Student: The target is a toxin from Cocleimonas, possibly just one domain of it: MANREILLRPLAEKDLEAIYDYSYQEFGEKRAVEYIHNLNKAFIKIADNPNLGSQCNYVKSGLLSFHVISHIVFFRATKTQISIIRVLHKSMDYPRHF

The starting binder is an antibody Fv, numbered sequentially along each chain: VH: EVQLVESGGGLVQPGGSLRLSCAASGFPSKPSRIHWVRQAPGKGLEWVGWILTILGWTDYADSVKGRFTISADTSKNTAYLQMNSLRAEDTAVYYCARLTPDEGYWGQGTLVTVSS VL: DIQMTQSPSSLSASVGDRVTITCRASQDVEYFLAWYQQKPGKAPKLLIYSADNLESGVPSRFSGSGSGTDFTLTISSLQPEDFATYYCQQLWDDPRTFGQGTKVEIK

In silico complex, binder last:
């Protein structure tokens, strides 16, 4: 099986920066780096097997989600790519962010 | 405030190497994507490549792939563009930039001239 | 890669004229489009982000519109300092490609 390319859509990139900034301020650089790397591991995992994602059509048609610690990774998949749409905190009202 | 300052440009012979630096200040977060963009004399803007500094992800334009390498030293808030096997067509002003949906910060540019 | 095509490539205009520059993307980029102004010897300067949002400090005579594949930059009353080259850039996908530029010159 060929690996899927991981595409960070513009808002997902901003989501990652916000997560890093918050984690840095609250817990320091080491914890912030670890958290971002855990998110990256999740991206790689769902790129290898998109079926690990759950359907979340209630947010938007065709959208998949995958839980990582305190965040939800929202993505779409094709045979060759996954597109990371958003990375939102589990407490957020997800439809408001799409 | 976010500022970007390029350095390291100059005159170099074809086949030579040069390393450019992009010093960043005022960034609130480490996982910043930094782009390199160049502009040949009298020409438009050409994307060269990027790095996502915290993860070390990179990508390159086909025209420079295999010859240029982008790296970063996050302890110095600095990105680098290592240019090898330089050609006359690489002559340009090289910019580093932060380009997001609501930001467009550019350095002043540094000139690279590849000539015998 | 997403190709960005600007029209016209150049134009001549007088102070006070209304100037319209278009940018067409080869694929849907939603609203993730920026407009830059560049003067000779200077770095590009952000004018419009996310298709229609005016950057802080940019005069209100500049405006942007459009979404999807067709975008427009408008200068409502051209001023002497507006003679420059203008670029669009899509930020939806990598590489984050630029249009070829539109040079605005004195008539």
């Amino acid at each position: 099986m060929a690996n899927r390319e991981i595409l960070l859509r513009p808002l997902a990139e901003k989501d990652l920066e916000a997560i890093y900034d918050y984690s840095y301020q609250e817990f320091g650089e080491k914890r912030a780096v670890e958290y971002i790397h855990n998110l990256n591991k999740a991206f790689i995992k769902i790129a290898d097997n998109p079926n690990l994602g759950s359907q979340c059509n209630y947010v938007k048609s065709g959208l998949l989600s995958f839980h990582v610690i305190s965040h939800i990774v929202f993505f779409r998949a094709t045979k060759t790519q996954i597109s990371i749409i958003r990375v939102l905190h589990k407490s957020m009202d997800y439809p408001r962010h799409f | 405030e976010v500022q970007l300052v390029e350095s390291g440009g100059g005159l170099v012979q074809p086949g030579g190497s040069l390393r450019l630096s992009c010093a960043a200040s005022g960034f609130p977060s480490k996982p910043s994507r930094i782009h390199w963009v160049r502009q040949a004399p009298g020409k438009g803007l050409e994307w060269v490549g990027w790095i996502l500094t915290i993860l070390g992800w990179t990508d390159y334009a086909d025209s420079v792939k295999g010859r240029f390498t982008i790296s970063a030293d996050t302890s110095k808030n600095t990105a680098y563009l290592q240019m090898n096997s330089l050609r006359a067509e690489d002559t340009a002003v090289y910019y580093c930039a932060r380009l997001t949906p609501d930001e467009g910060y550019w350095g002043q540019g540094t000139l690279v001239t590849v000539s015998s | 890669d997403i190709q960005m095509t600007q029209s016209p490539s150049s134009l001549s205009a007088s102070v006070g004229d209304r100037v319209t520059i278009t940018c067409r993307a080869s694929q849907d980029v939603e609203y993730f489009l920026a407009w830059y102004q560049q003067k000779p010897g200077k770095a590009p300067k952000l004018l419009i982000y996310s298709a229609d949002n005016l950057e802080s400090g940019v005069p209100s005579r500049f405006s942007g519109s459009g979404s999807g594949t067709d975008f427009t930059l408008t200068i409502s009353s051209l001023q002497p300092e507006d003679f420059a080259t203008y670029y669009c850039q899509q930020l939806w996908d990598d590489p984050r490609t630029f249009g070829q530029g539109t040079k605005v010159e004195i008539k």

Where does it sit?

Tutor: Mostly on helices, plus a short strand. The target offers charged residues at R9, E13, K14 and E17, and nonpolar surface at L8, P10, L11, Y20 and I36. All structures and binding outcomes here are computed, not measured. Each mutant is compared with the baseline, the best design so far.

Student: Give me a call on heavy-chain P to T at position 31 and R to H at position 33, with light-chain F to I at position 32: keep, cut, or indifferent?

Tutor: Cut; predicted binding worsens. Heavy-chain T31 still meets target Y20, but H33 gives up arginine's salt bridge to target E13, gaining a backbone hydrogen bond to E17. Light-chain I32 holds target L11 but loses P10, as does light-chain W92. Either the lost charge or the lost ring could be responsible.

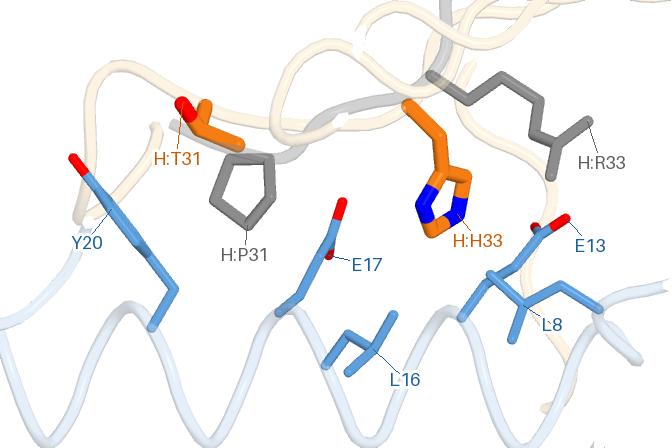
Heavy-chain R to H at position 33 and P to T at position 31 near target E13, E17 and Y20, with old side chains gray, new ones orange and target residues blue. In every panel, a dashed line is a polar contact in that particular model; the text follows the consensus of the predictions, so the two can differ.

Student: Does heavy-chain L to Y at position 55 bind less or more avidly than the baseline?

Tutor: Far less avidly, by prediction. In CDR-H2, leucine rests against target I36 and N40. Tyrosine keeps both and adds a hydrogen bond to the I36 backbone, so the contacts don't explain the drop. The ring may be an awkward fit.

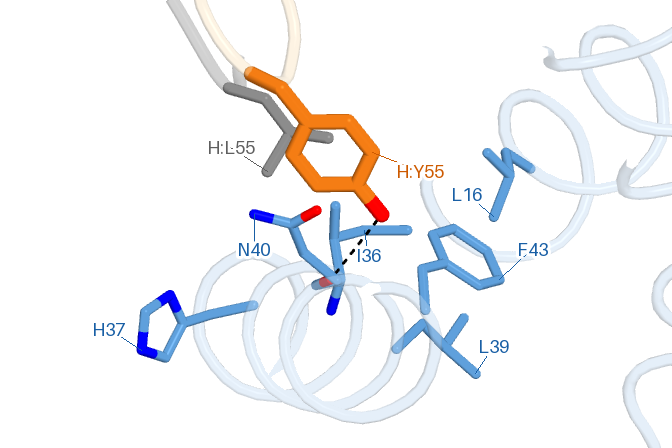
Heavy-chain L to Y at position 55, beside target I36 and N40.

Student: Heavy-chain L to F at position 55, with light-chain Y to N at position 31: keep or toss?

Tutor: Toss; modelled binding worsens. Phenylalanine extends its reach to target L16 and F43, but heavy-chain P31 and I54 both lose target Y20. Light-chain N31 gives up a faint touch on target L11. Extra packing in one place may cost packing nearby.

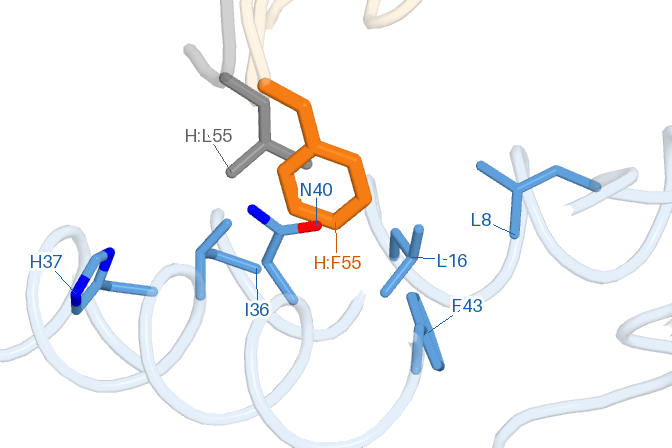
Heavy-chain L to F at position 55, among target L16, I36, N40 and F43.

Student: Does heavy-chain L to F at position 55, paired with light-chain F to I at position 32, strengthen or weaken the complex?

Tutor: It is predicted to weaken it greatly. No reliable placement emerges, so there are no new contacts to read. The pair alters both the leucine on target I36 and N40 and the ring on target P10 and L11, perhaps unsettling both sides of the site.

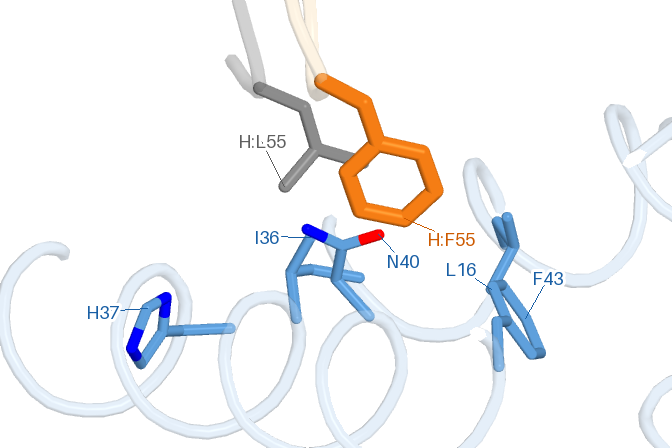
Heavy-chain L to F at position 55, with target I36, N40 and F43.

Student: Would light-chain D to N at position 94 hurt how the binder sticks?

Tutor: No, it is predicted to help, and it enters the baseline. Neither residue at this CDR-L3 position makes a lasting target contact, though heavy-chain W50 now leans on target E13. Removing a negative charge near that acidic patch may ease repulsion, but that is an inference.

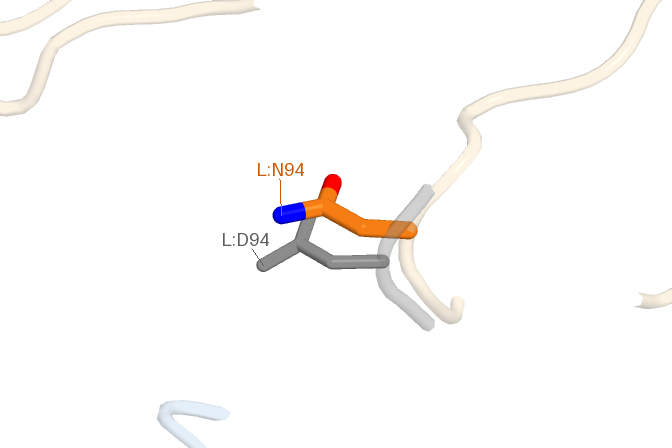
Light-chain D to N at position 94, with no target residue close enough to draw.

Student: What's your call on heavy-chain L to V at position 52, I to V at position 54 and L to F at position 55?

Tutor: Cut; predicted binding worsens sharply. Heavy-chain V52 loses a marginal contact with target L8, and V54 keeps target Y20 and I36 but loses L16. Heavy-chain F55 reaches target L16 and F43, yet apparently cannot make up for its shortened neighbors.

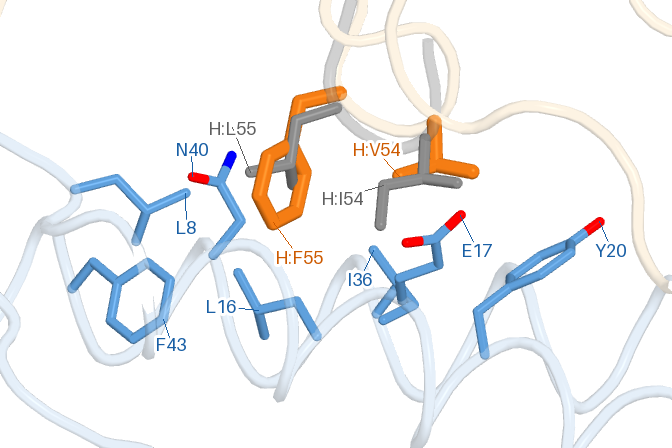
Heavy-chain L to F at position 55 and I to V at position 54, near target L16, Y20, I36 and F43.

Student: With heavy-chain P to L at position 31 and P to Y at position 101, is binding less or more avid?

Tutor: More avid in the prediction, so both are carried forward. Heavy-chain position 31 has no stable contact before or after. In CDR-H3, Y101 meets the same target residues as proline did, P10, L11 and K14, and its broad ring may cover them better. Heavy-chain K30 also gains target Y24. Neither change can take sole credit.

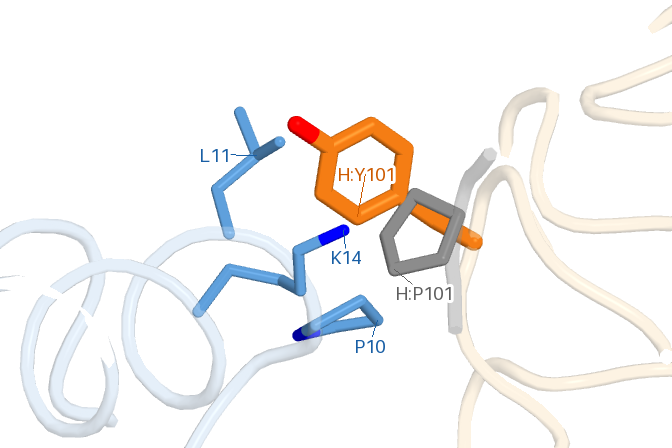
Heavy-chain P to Y at position 101, against target P10, L11 and K14.

Student: Light-chain N to T at position 53: keep or toss?

Tutor: Either; predicted binding is about the same, and the baseline stays. This CDR-L2 position doesn't engage the target with either small polar residue.

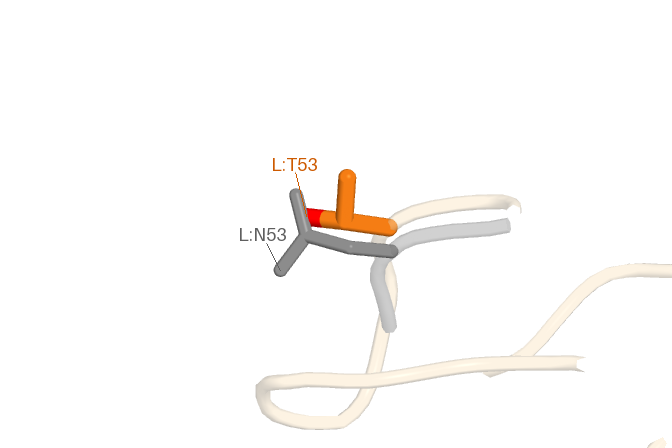
Light-chain N to T at position 53, with no target residue within drawing range.

Student: Do heavy-chain S to I at position 29 and W to Y at position 57, plus light-chain F to M at position 32, strengthen or weaken the complex?

Tutor: They weaken the modelled complex severely, leaving its arrangement uncertain. In the baseline, heavy-chain S29 touches target D21, heavy-chain W57 covers target L8, and light-chain F32 covers target P10 and L11. Shrinking one ring and removing another plausibly costs nonpolar packing.

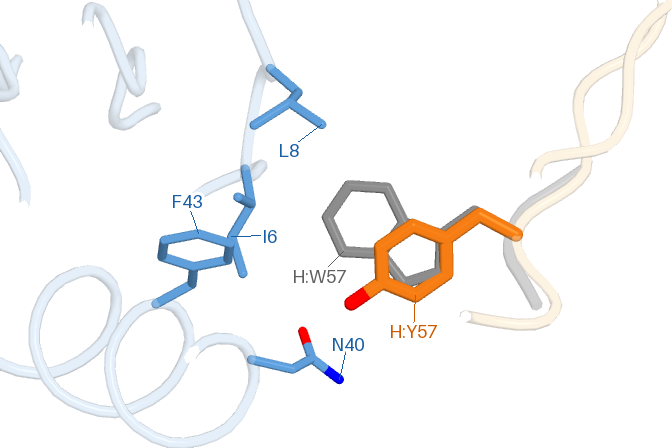
Heavy-chain W to Y at position 57, overlaid on the earlier design's pose near target I6, L8, N40 and F43.

Student: Would heavy-chain S to M at position 29, S to K at position 32 and L to G at position 55 hurt?

Tutor: Yes, they're predicted to hurt badly, and the binder shifts. Heavy-chain M29 leaves target D21, while K32 trades serine's hydrogen bond to target E17 for a salt bridge to D21. Glycine has no side chain to offer target I36 and N40, a loss the new charge pair may be unable to offset.

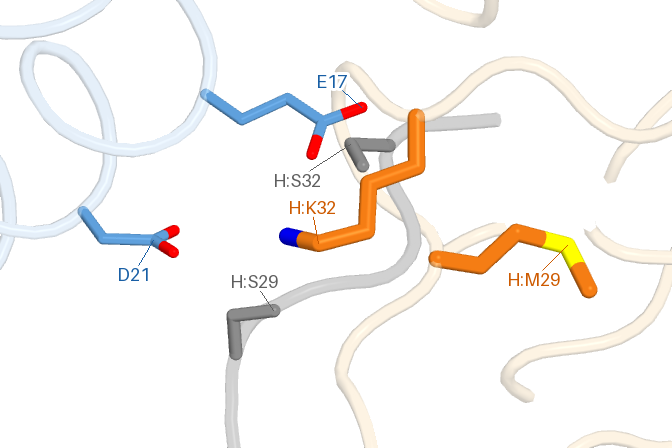
Heavy-chain S to K at position 32 and S to M at position 29, near target E17 and D21.

Student: Heavy-chain L to M at position 52: keep, cut, or indifferent?

Tutor: Indifferent; computed binding is essentially flat, so leucine stays. It only grazes target L8, whereas the longer methionine lies against L8 and L16. There seems to be room here, but that added packing brings no clear gain.

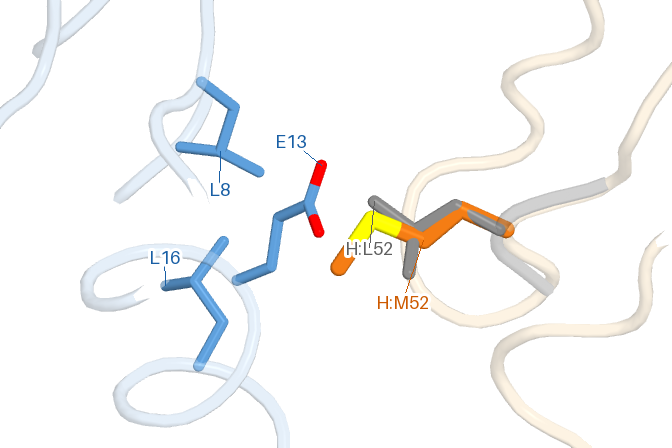
Heavy-chain L to M at position 52, near target L8, E13 and L16.

Student: Take heavy-chain L to P at position 55 and E to R at position 103, with light-chain Y to F at position 31. Less or more avid?

Tutor: Much less avid, as modelled. Proline keeps target N40 but loses I36, and may distort the loop. Heavy-chain R103 gains a salt bridge to target E17, but puts a positive charge beside target K14, which glutamate had attracted. Heavy-chain S32 also loses E17, and light-chain F31 drops the slight contact with target L11.

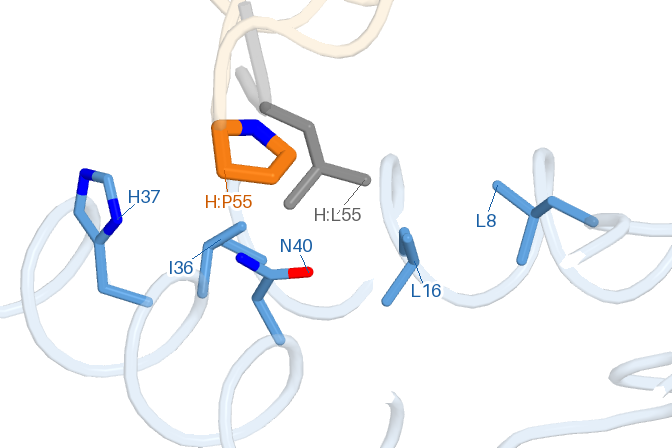
Heavy-chain L to P at position 55, near target I36 and N40.

Student: Keep or toss heavy-chain K to R at position 30?

Tutor: Either; predicted binding hardly moves, so lysine remains. Both long, positive side chains lie against target Y20 and Y24 from CDR-H1, and seem to do the same job.

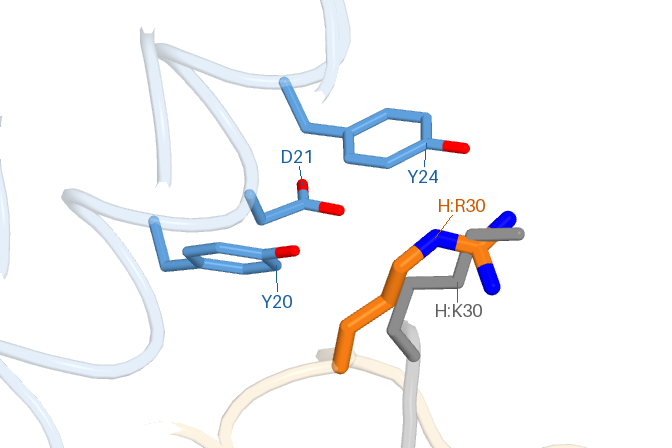
Heavy-chain K to R at position 30, beside target Y20, D21 and Y24.

Student: Does heavy-chain L to M at position 52, with light-chain E to D at position 55, strengthen or weaken the complex?

Tutor: Neither, by prediction, and the baseline holds. Methionine again reaches target L8 and L16, while neither acid at light-chain position 55 has a persistent target contact.

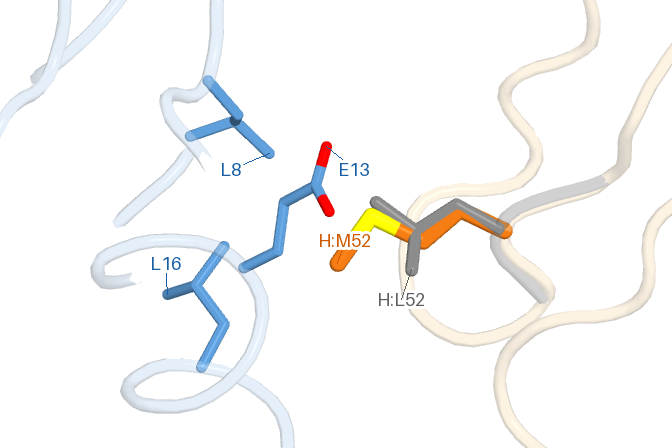
Heavy-chain L to M at position 52, with target L8, E13 and L16.

Student: Would heavy-chain D to Q at position 102 hurt?

Tutor: No, the prediction shows no real effect, and aspartate stays. Glutamine loses the salt bridge and merely brushes target K14. Neighboring heavy-chain E103 also pairs with that lysine in the baseline, which may make this bridge dispensable.

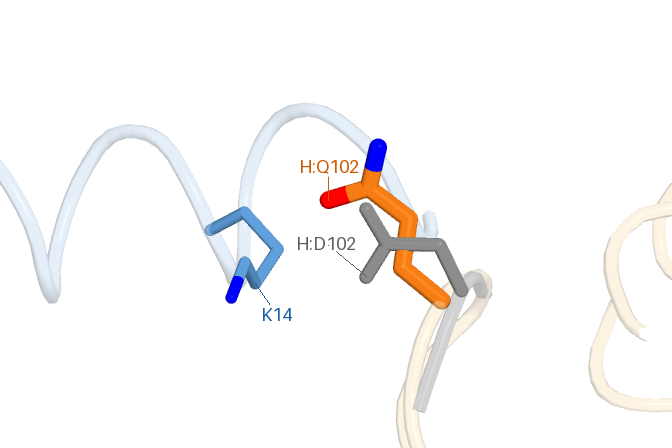
Heavy-chain D to Q at position 102, beside target K14.

Student: Give me a call on heavy-chain W to I at position 57, with light-chain F to L at position 32 and W to Y at position 92.

Tutor: Cut; predicted binding is far worse, with no trustworthy pose. Besides the rings over target L8, P10 and L11, this alters light-chain W92, which lies on target R9 and P10 and makes a backbone hydrogen bond to R9. Every change shrinks an aromatic side chain, so lost surface is a plausible cause.

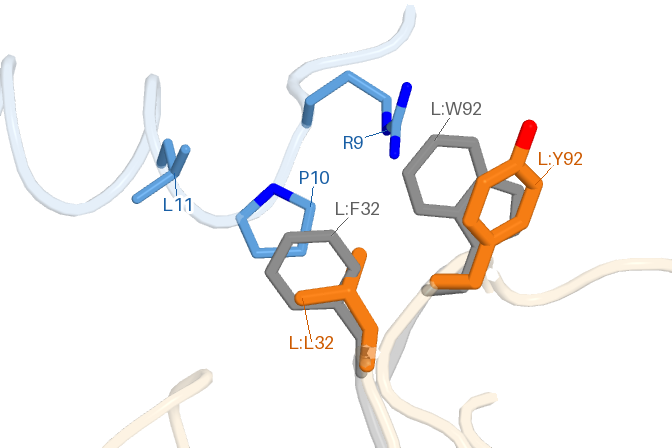
Light-chain W to Y at position 92 and F to L at position 32, near target R9, P10 and L11.

Student: Is a mutant with heavy-chain S to P at position 29 and D to G at position 102, plus light-chain F to D at position 32, less or more avid?

Tutor: Far less avid in the model, and its placement moves. Heavy-chain P29 loses target D21, and G102 loses target K14. Light-chain D32 forms a salt bridge with target R9 and keeps P10, but lets go of L11. A charged group probably suits that nonpolar patch poorly, though the other changes may contribute.

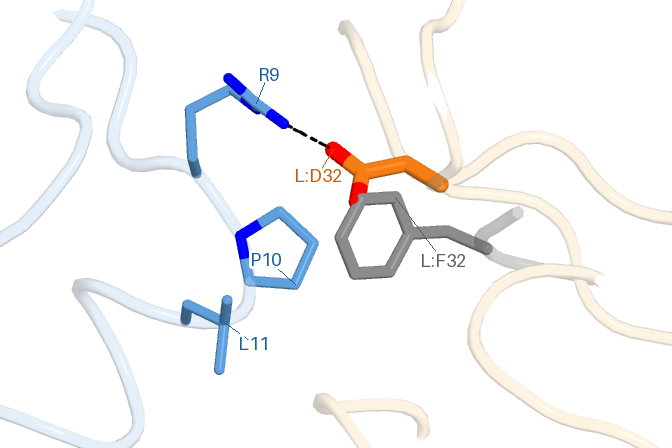
Light-chain F to D at position 32, near target R9, P10 and L11.

Student: Heavy-chain L to Y at position 52, with light-chain L to N at position 91 and D to E at position 93: keep or toss?

Tutor: Keep all of them; predicted binding improves. Heavy-chain Y52 covers target L8 and L16, as methionine did, and also hydrogen-bonds to the target's E13 backbone. The longer light-chain E93 turns a glancing contact with target R9 into a salt bridge, while N91, like leucine, only skims target P10. Heavy-chain T100 gains a hydrogen bond to target E13, though R33 leaves E13 and L55 loses target I36. The new polar contacts may explain the gain, but no change is isolated.

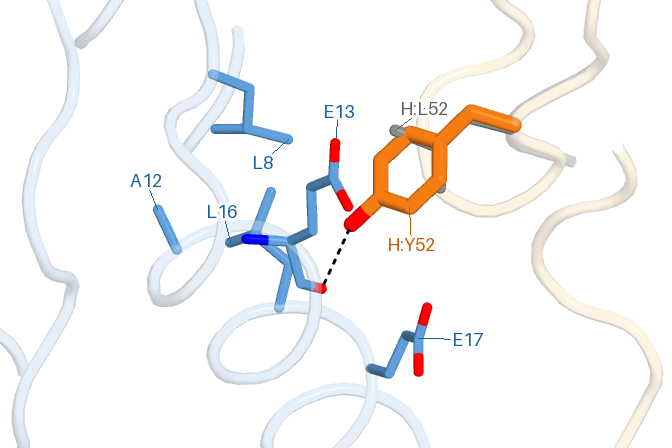
Heavy-chain L to Y at position 52, among target L8, E13 and L16.

Student: Which design is best overall?

Tutor: That one, predicted to bind far better than the start, with a confidently modelled interface. It carries heavy-chain L31, Y52 and Y101, and light-chain N91, E93 and N94: VH: EVQLVESGGGLVQPGGSLRLSCAASGFPSKLSRIHWVRQAPGKGLEWVGWIYTILGWTDYADSVKGRFTISADTSKNTAYLQMNSLRAEDTAVYYCARLTYDEGYWGQGTLVTVSS VL: DIQMTQSPSSLSASVGDRVTITCRASQDVEYFLAWYQQKPGKAPKLLIYSADNLESGVPSRFSGSGSGTDFTLTISSLQPEDFATYYCQQNWENPRTFGQGTKVEIK

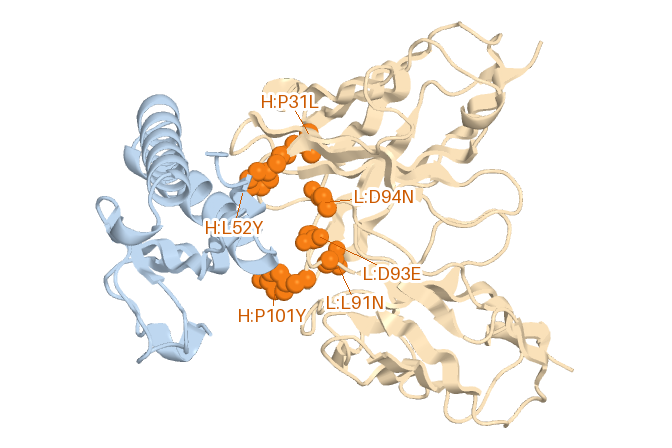
The whole final complex, with the target pale blue, the binder pale orange and side chains that differ from the start as orange spheres.

Student: So what does this target want from a binder?

Tutor: The predictions favor aromatic cover over target R9, P10 and L11, from light-chain F32 and W92 and heavy-chain Y101. In the heavy chain, they favor Y52 over target L8 and L16, W57 by target I6, and medium-sized aliphatic residues at 54 and 55 against the patch formed by target L16, Y20, I36, N40 and F43.

They also favor complementary charges: light-chain E93 for target R9, heavy-chain E103 for target K14, light-chain R96 for target E13, and heavy-chain R33 for target E17, which also takes a hydrogen bond from heavy-chain S32. Light-chain position 94 does better with asparagine than aspartate, while heavy-chain position 30 tolerates arginine and 102 tolerates glutamine.

They disfavor replacing heavy-chain L55 with a ring, glycine or proline, shrinking the interface aromatics, and putting a positive charge beside target K14. Most of that evidence comes from combined changes, so the blame on any single position is tentative.